An arginine, set on a strand near a histidine and several valines and prolines, is the most distinctive residue of this site on a bacterial KaiB domain-containing protein. The site was the target of a helical minibinder of 75 residues. All structures and effects described here were predicted by computer, not measured, and real binding may differ.

Target sequence: MSKKPRDKTATYDRALAKADAQVYVLRLCISGMTPRSRAALVNLKKICETYLKGQYQLEVIDLYQQPGLAAKHQILATPTLLKTVPPPLRRLIGDLSDTTGSLRRLGVSVETKAT

Starting binder: SSKELFLKLEEKFKGEAYVAFKNAKSEEMLRRIAKMMLKAIGADKEKAEKFIEELAEAYRSGKLEELLKEFKKNN

This is the structural model for those sequences.
Amino acid sequence: MSKKPRDKTATYDRALAKADAQVYVLRLCISGMTPRSRAALVNLKKICETYLKGQYQLEVIDLYQQPGLAAKHQILATPTLLKTVPPPLRRLIGDLSDTTGSLRRLGVSVETKAT
Amino acid sequence: SSKELFLKLEEKFKGEAYVAFKNAKSEEMLRRIAKMMLKAIGADKEKAEKFIEELAEAYRSGKLEELLKEFKKNN
């Protein structure tokens, strides 16, 4: 016999589950805070707060301090953004100045308001 | 086992599962991250839920990094 889990809480939990379905784990890899890396960070924070608010975990990693990371993920240029969640793993090279392109490469859906 | 699932995650995500779990800012975020990663490797639903609950319990008790290091011990 198919039954809904718990009464009114099930409806509320269903809404929360939809909100919880998407999370983005992002690591911005830099080699010191160069102008291009600073630009990448500014652009990334803007993307995250505009389109991923409450749905992201962001860390900035200086490869001078963690050089093994570059070899592990085959990072050949900085800045490079790593997206590990949701899979698949993506590497976005550059300063992320193309917002639309960056969202597409991250797999972020942007709602279109037709009305 | 939870250890087996963790090792599969580390292989799939090239060690990024450990870092992602260790750096989670809340239990809610930890659960979201773990769920997405386990889905990516096609983990059995019951094993995945047990794994997530074990992580969440360790997070709440301040023992998460200790648990993750135990999962890695058999190198």

The binder's second helix made most of the polar contacts, with E16 meeting the target's R27 and H73. Its third helix lay along the target's V23, V25, V85, P86 and P87. Each round applied one or two swaps to the template, the best binder so far, and only an improved variant replaced it.

In round 1, owing to A24→S + R32→N, the complex was predicted to weaken. Loop position 24 still only grazed the target's Q57, and position 32, in the third helix, still rested on the target's V23. Asparagine gave up arginine's reach and charge, but the unchanged contacts did not reveal which swap mattered.

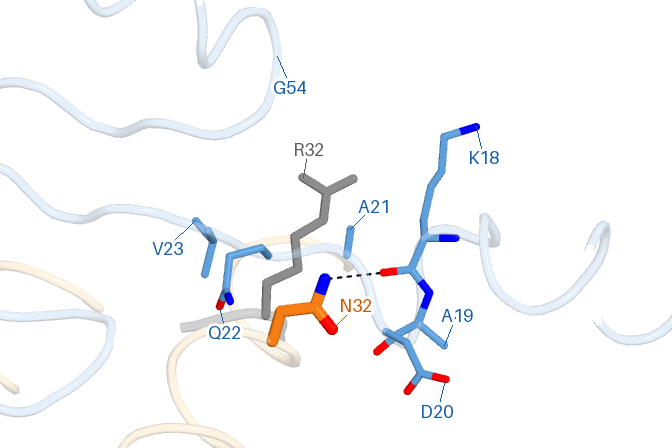
R32→N near target A19, D20 and V23, with the old side chain gray, the new one orange and target residues blue. These views use one predicted model apiece and draw its polar contacts as dashes; only those that persist from model to model count as bonds in the text.

Against the template, the A24→V variant of round 2 tied on predicted affinity. Valine brushed the target's Q57 as lightly as alanine had, suggesting a peripheral position. Elsewhere, binder F13 reached target T84 and V85, and binder A20 reached target V25, without evident benefit.

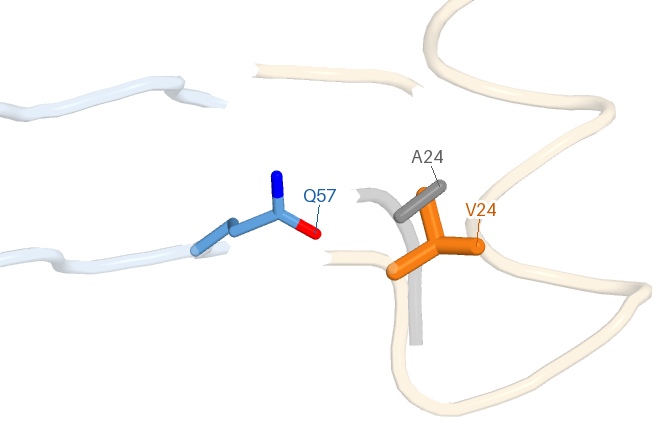
A24→V beside target Q57.

In round 3, the outcome of F13→E + R32→D was a large predicted loss of engagement, and the binder could no longer be placed reliably. F13, in the first helix, had lain against target P87, and R32 against target V23. Carboxylates are poor partners for such nonpolar side chains, so either swap could have been responsible.

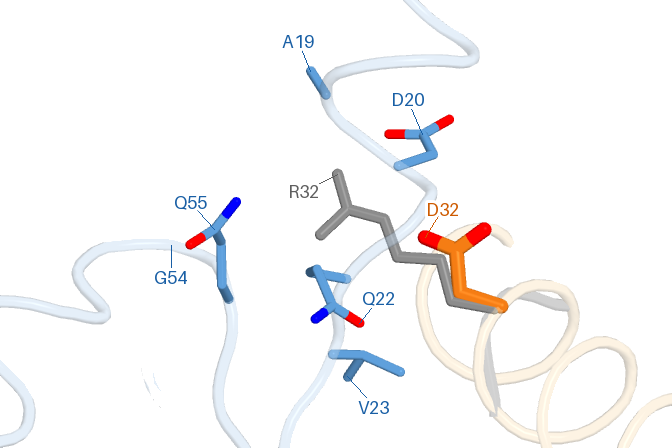
R32→D, overlaid on the earlier pose, near target D20 and V23.

The E16→G + M37→E variant of round 4 was expected to engage the target far less strongly than the template, and its position was uncertain. Glycine removed a side chain that had formed a salt bridge with target R27, hydrogen-bonded to H73 and packed against T84. Meanwhile, a charge replaced the third-helix methionine that had covered target V85. Both were plausible causes.

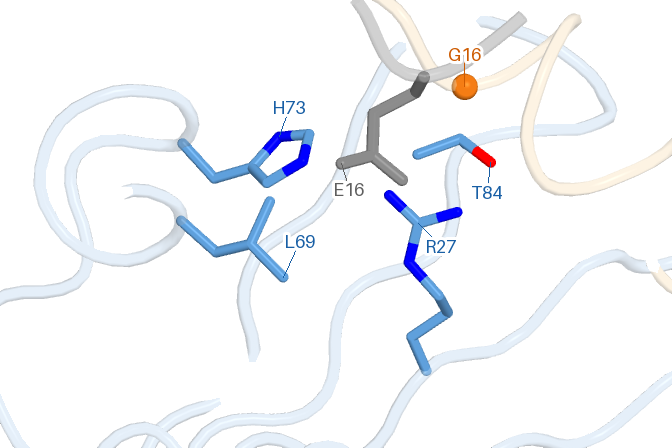
E16→G near target R27, H73 and T84.

In round 5, modeling suggested that, upon K14→G + R32→K, the binder lost affinity. K14, in the loop after the first helix, had leaned on target H73, whereas glycine only skimmed target K72. Lysine at 32 kept the contact with target V23, which made the missing loop side chain the likelier cause.

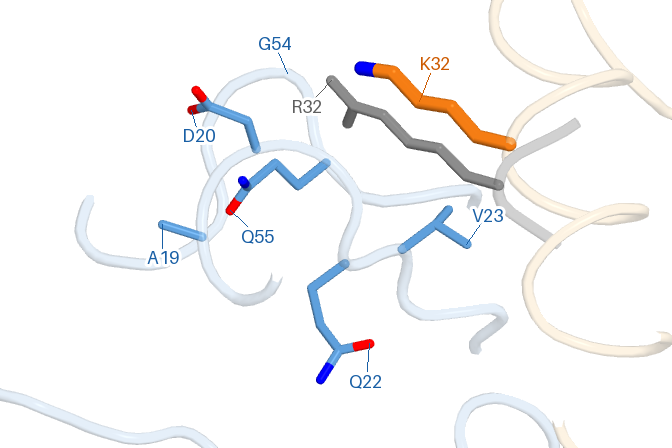
R32→K near target D20, V23 and Q55.

For A20→L + M29→G, in round 6, computed affinity was far lower, with no dependable binding arrangement. A20, in the second helix, had come close enough to target Q57 for a backbone hydrogen bond, and leucine may have been too bulky there. Glycine also removed M29's packing on target V23 and Y56 and could have loosened the third helix.

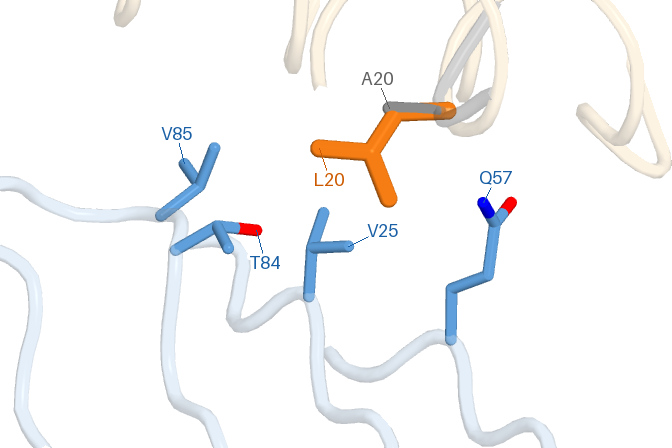
A20→L, overlaid on the earlier pose, near target V25, Q57 and T84.

In round 7, owing to N23→R + I33→F, the modeled complex weakened sharply and its geometry became uncertain. Binder N23, in the second helix, had hydrogen-bonded to target E59, while I33, in the third, had fitted against target V23 and V25. Although arginine could pair with glutamate in principle, either larger side chain may have crowded the interface.

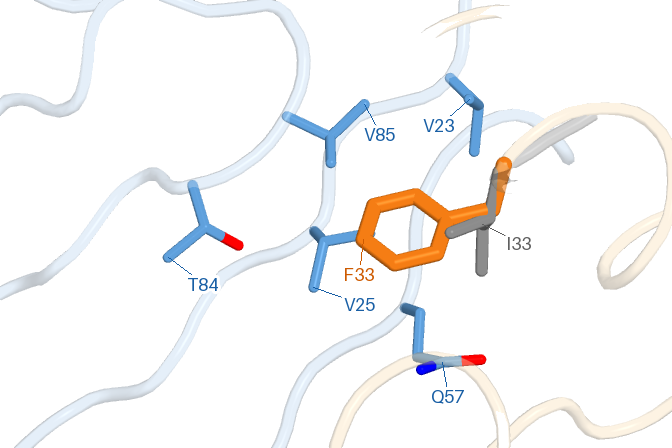
I33→F, overlaid on the earlier pose, near target V23, V25 and V85.

Against the template, the F13→Y + E16→D variant of round 8 lost heavily on predicted affinity and could not be positioned with confidence. Both swaps were conservative. However, aspartate is one carbon shorter than glutamate and may have failed to span target R27 and H73, while tyrosine added a hydroxyl to the ring that had lain on target P87.

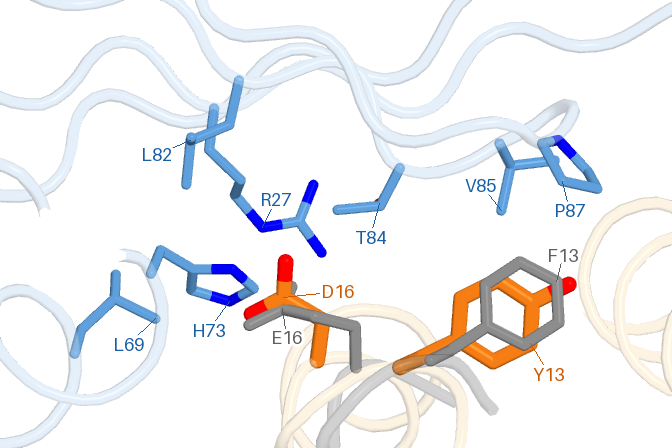
E16→D and F13→Y near target R27, H73 and P87.

In round 9, the outcome of F13→L was a predicted improvement in engagement. Leucine kept the contact with target P87 and added target L89. Binder K14 also reached that leucine, and binder M36 reached target V23. A smaller, flexible hydrophobic group apparently let its neighbors settle more closely. This variant became the template.

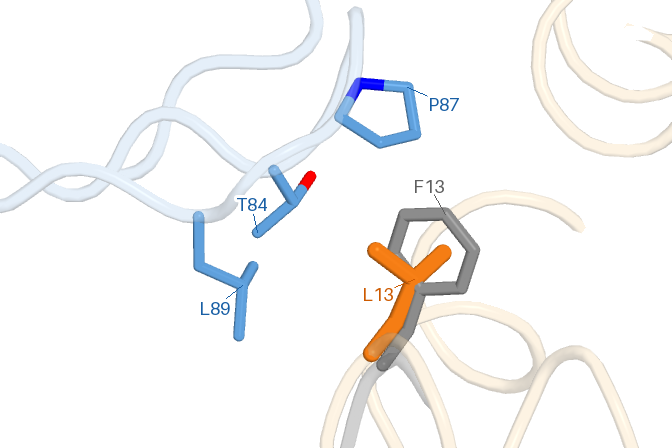
F13→L near target T84, P87 and L89.

The R32→K + A40→S variant of round 10 was expected to engage the target about as strongly as the new template. Lysine exchanged arginine's hydrogen bonds to the backbone of target A19 and G54 for one to Q55, while staying on V23. Serine, in the third helix, touched target P87 as alanine had. Binder K35 lost its salt bridge to target D20 at no evident net cost.

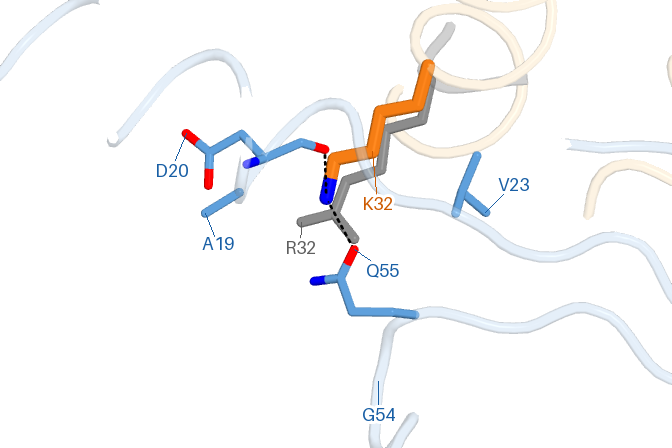
R32→K near target A19, V23, G54 and Q55.

In round 11, modeling suggested that, upon K14→D + K35→R, affinity fell. Aspartate kept a backbone hydrogen bond to target K72 but lost lysine's packing against K72, H73 and L89, and binder L13 also left that leucine. In the third helix, R35 scarcely reached target D20, the former salt-bridge partner. A new salt bridge from binder E16 to target K72 did not compensate. As in round 5, shortening residue 14 accompanied a loss.

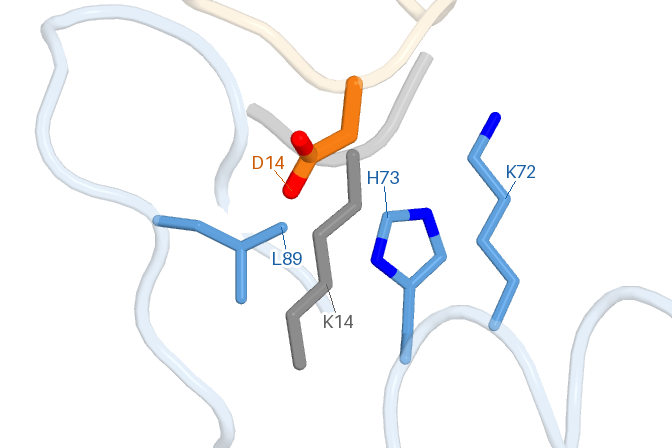
K14→D near target K72, H73 and L89.

For L13→F + M36→L, in round 12, computed affinity was lower. Restoring phenylalanine undid the contacts of binder residues 13 and 14 with target L89. In the third helix, leucine kept target V23 and V85 but missed Q22 and P86, which the longer methionine had reached. Binder M29 gained target Y56. Since the reversal alone could explain the loss, the cost of M36→L remained unclear.

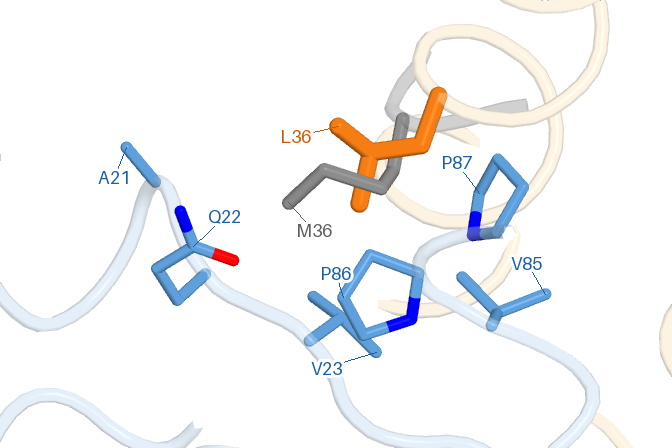
M36→L near target Q22, V23, V85 and P86.

In round 13, owing to I33→R + M36→F, the complex was predicted to weaken greatly, and no reliable placement emerged. Arginine brought a charge to the position facing target V23 and V25, while a rigid ring replaced the methionine that had stretched across target Q22, V23, V85 and P86. Either could have spoiled this largely hydrophobic contact.

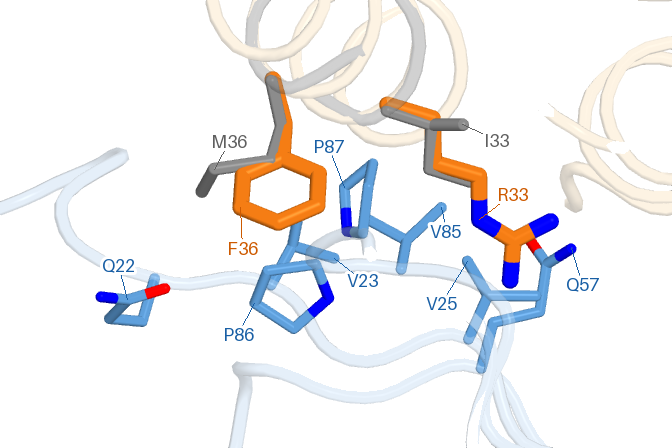
M36→F and I33→R, overlaid on the earlier pose, near target V23, V25, V85 and P86.

Against the template, the E10→Q + K12→Y variant of round 14 won on predicted affinity. Neither first-helix position had touched the target consistently, and Q10 still did not, but Y12 now packed against target P87. Aromatic rings pair well with proline, so tyrosine was the likelier contributor, although it was not tested alone. Binder K14 lost its backbone hydrogen bond to target K72. Both swaps entered the template.

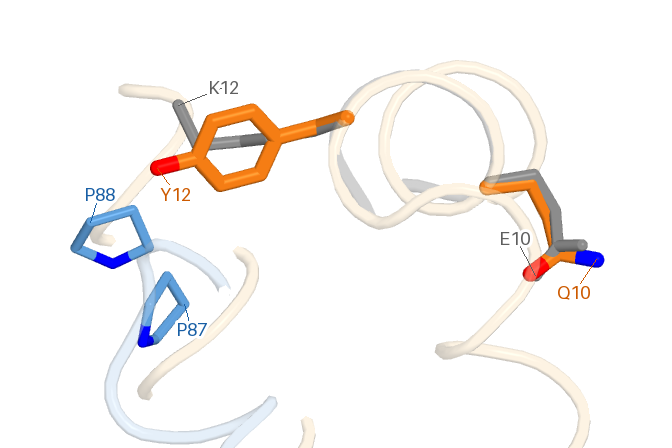
K12→Y and E10→Q with target P87 and P88.

In round 15, the outcome of A20→E was a large predicted loss of engagement. In place of alanine's backbone bond to target Q57, glutamate formed a salt bridge with target R27 and a hydrogen bond to T84. The binder shifted, its E16 lost R27, and its K14 left target H73. The new acid apparently competed for an arginine that already had a partner, and its bulk may have mattered too, as suspected for leucine.

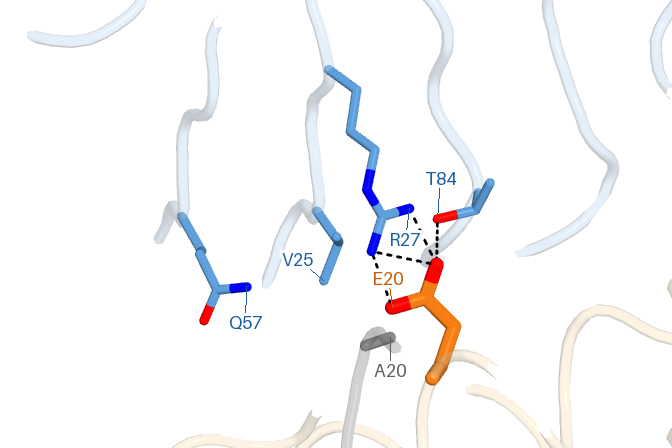
A20→E near target R27, Q57 and T84.

The V19→P + R32→K variant of round 16 was expected to engage the target more strongly than the template. Proline, early in the second helix, packed against target R27 as valine had. Lysine stayed on target V23 but left A19, moving its hydrogen bond to the backbone of D20. These contacts did not explain the gain, though proline may have stiffened the local backbone. Both swaps were carried forward.

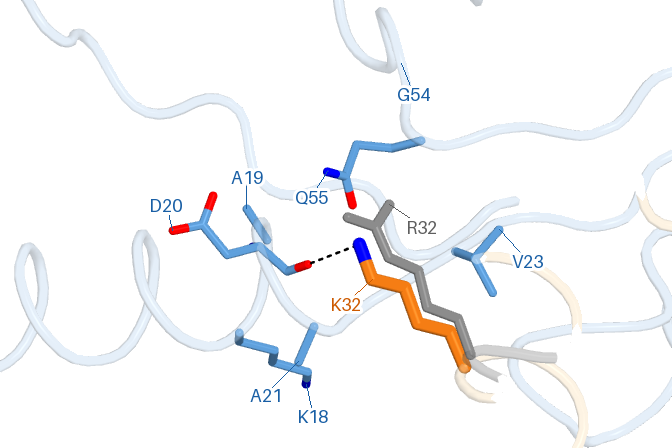
R32→K near target A19, D20 and V23.

In round 17, modeling suggested that, upon E16→R + K32→R, the binder lost much of its affinity, and its location became doubtful. Reversing the charge at 16 replaced the salt-bridge partner of target R27 with a residue likely to repel it. The other swap merely restored an arginine that earlier templates had carried.

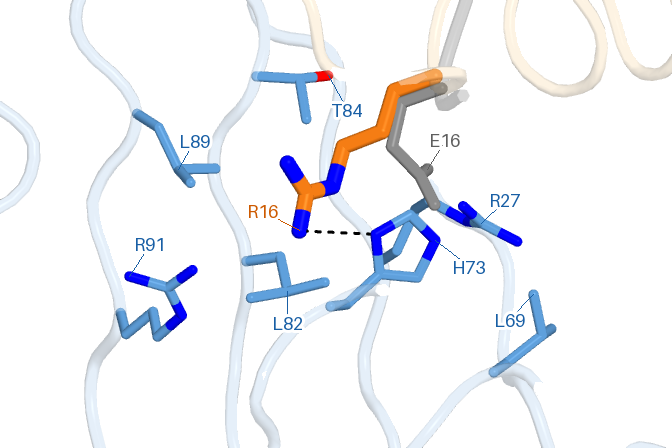
E16→R near target R27, H73 and T84.

For K32→R alone, in round 18, computed affinity was similar to the template's. Arginine packed against target D20 and V23 and hydrogen-bonded to the backbone of G54 instead of D20, while binder K14 lost target L89. The tie pointed to E16→R as the cause of the loss in round 17, and to V19→P as the main source of the gain in round 16.

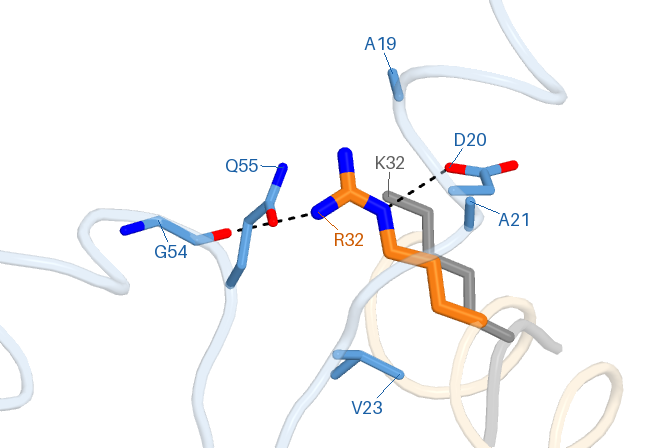
K32→R near target D20, V23 and G54.

In round 19, owing to Y12→D + E16→N, the modeled complex weakened severely. Aspartate lost tyrosine's contact with target P87. Asparagine hydrogen-bonded to target R27 and H73 and touched T84 but, being neutral, could not form the salt bridge. Binder L13 moved from target T84 to P87, and binder K14 left target K72 and H73. Hydrogen bonds may have been a poor substitute for the charge pair, but the two swaps were not separated.

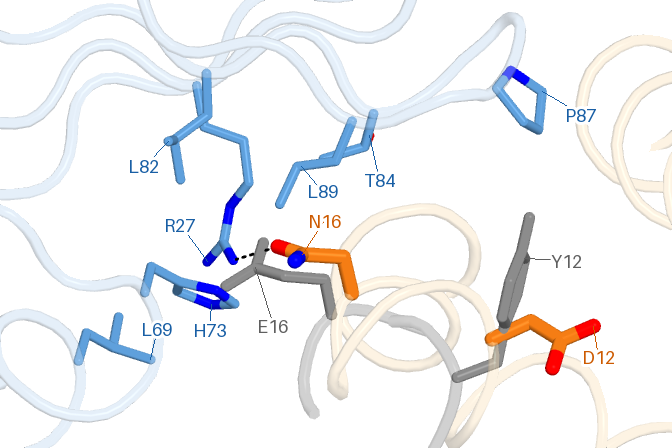
E16→N and Y12→D near target R27, H73 and P87.

The best design was therefore the round 16 template, carrying E10→Q + K12→Y + F13→L + V19→P + R32→K. It was predicted to bind far better than the starting binder, with a confidently modeled interface.

Final binder: SSKELFLKLQEYLKGEAYPAFKNAKSEEMLRKIAKMMLKAIGADKEKAEKFIEELAEAYRSGKLEELLKEFKKNN

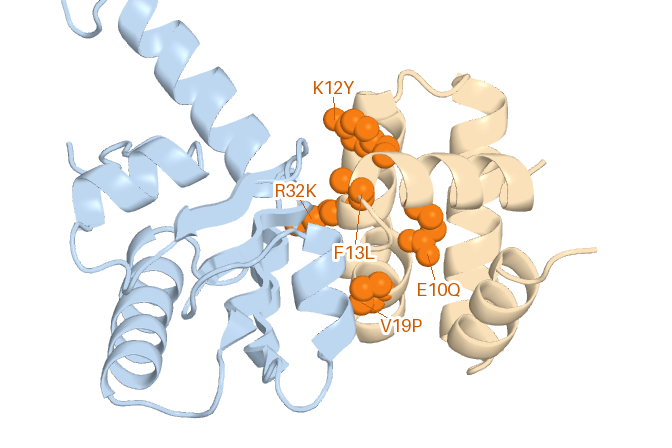
The final complex, with the target pale blue, the binder pale orange and side chains that differ from the start as orange spheres.

For this target, the predictions favored a glutamate at binder position 16, reaching target R27 and H73. Every replacement fared badly, although each came with a second swap. Nearby, they favored proline at 19, a small alanine at 20 and a long lysine at 14, lying along target K72, H73 and L89. Around target T84 and P87, they preferred leucine to phenylalanine at 13, probably helped by tyrosine at 12.

The best design also kept binder N23 bonded to target E59, and the hydrophobic M29, I33, M36 and M37 over the target's valines, though none was tested singly. Position 32 accepted either lysine or arginine, and small changes at 24 and 40 appeared tolerable. The predictions argued against a second acid competing for target R27, against shortening binder residues 14 or 16, and against placing charges or bulky rings on the target's valine patch.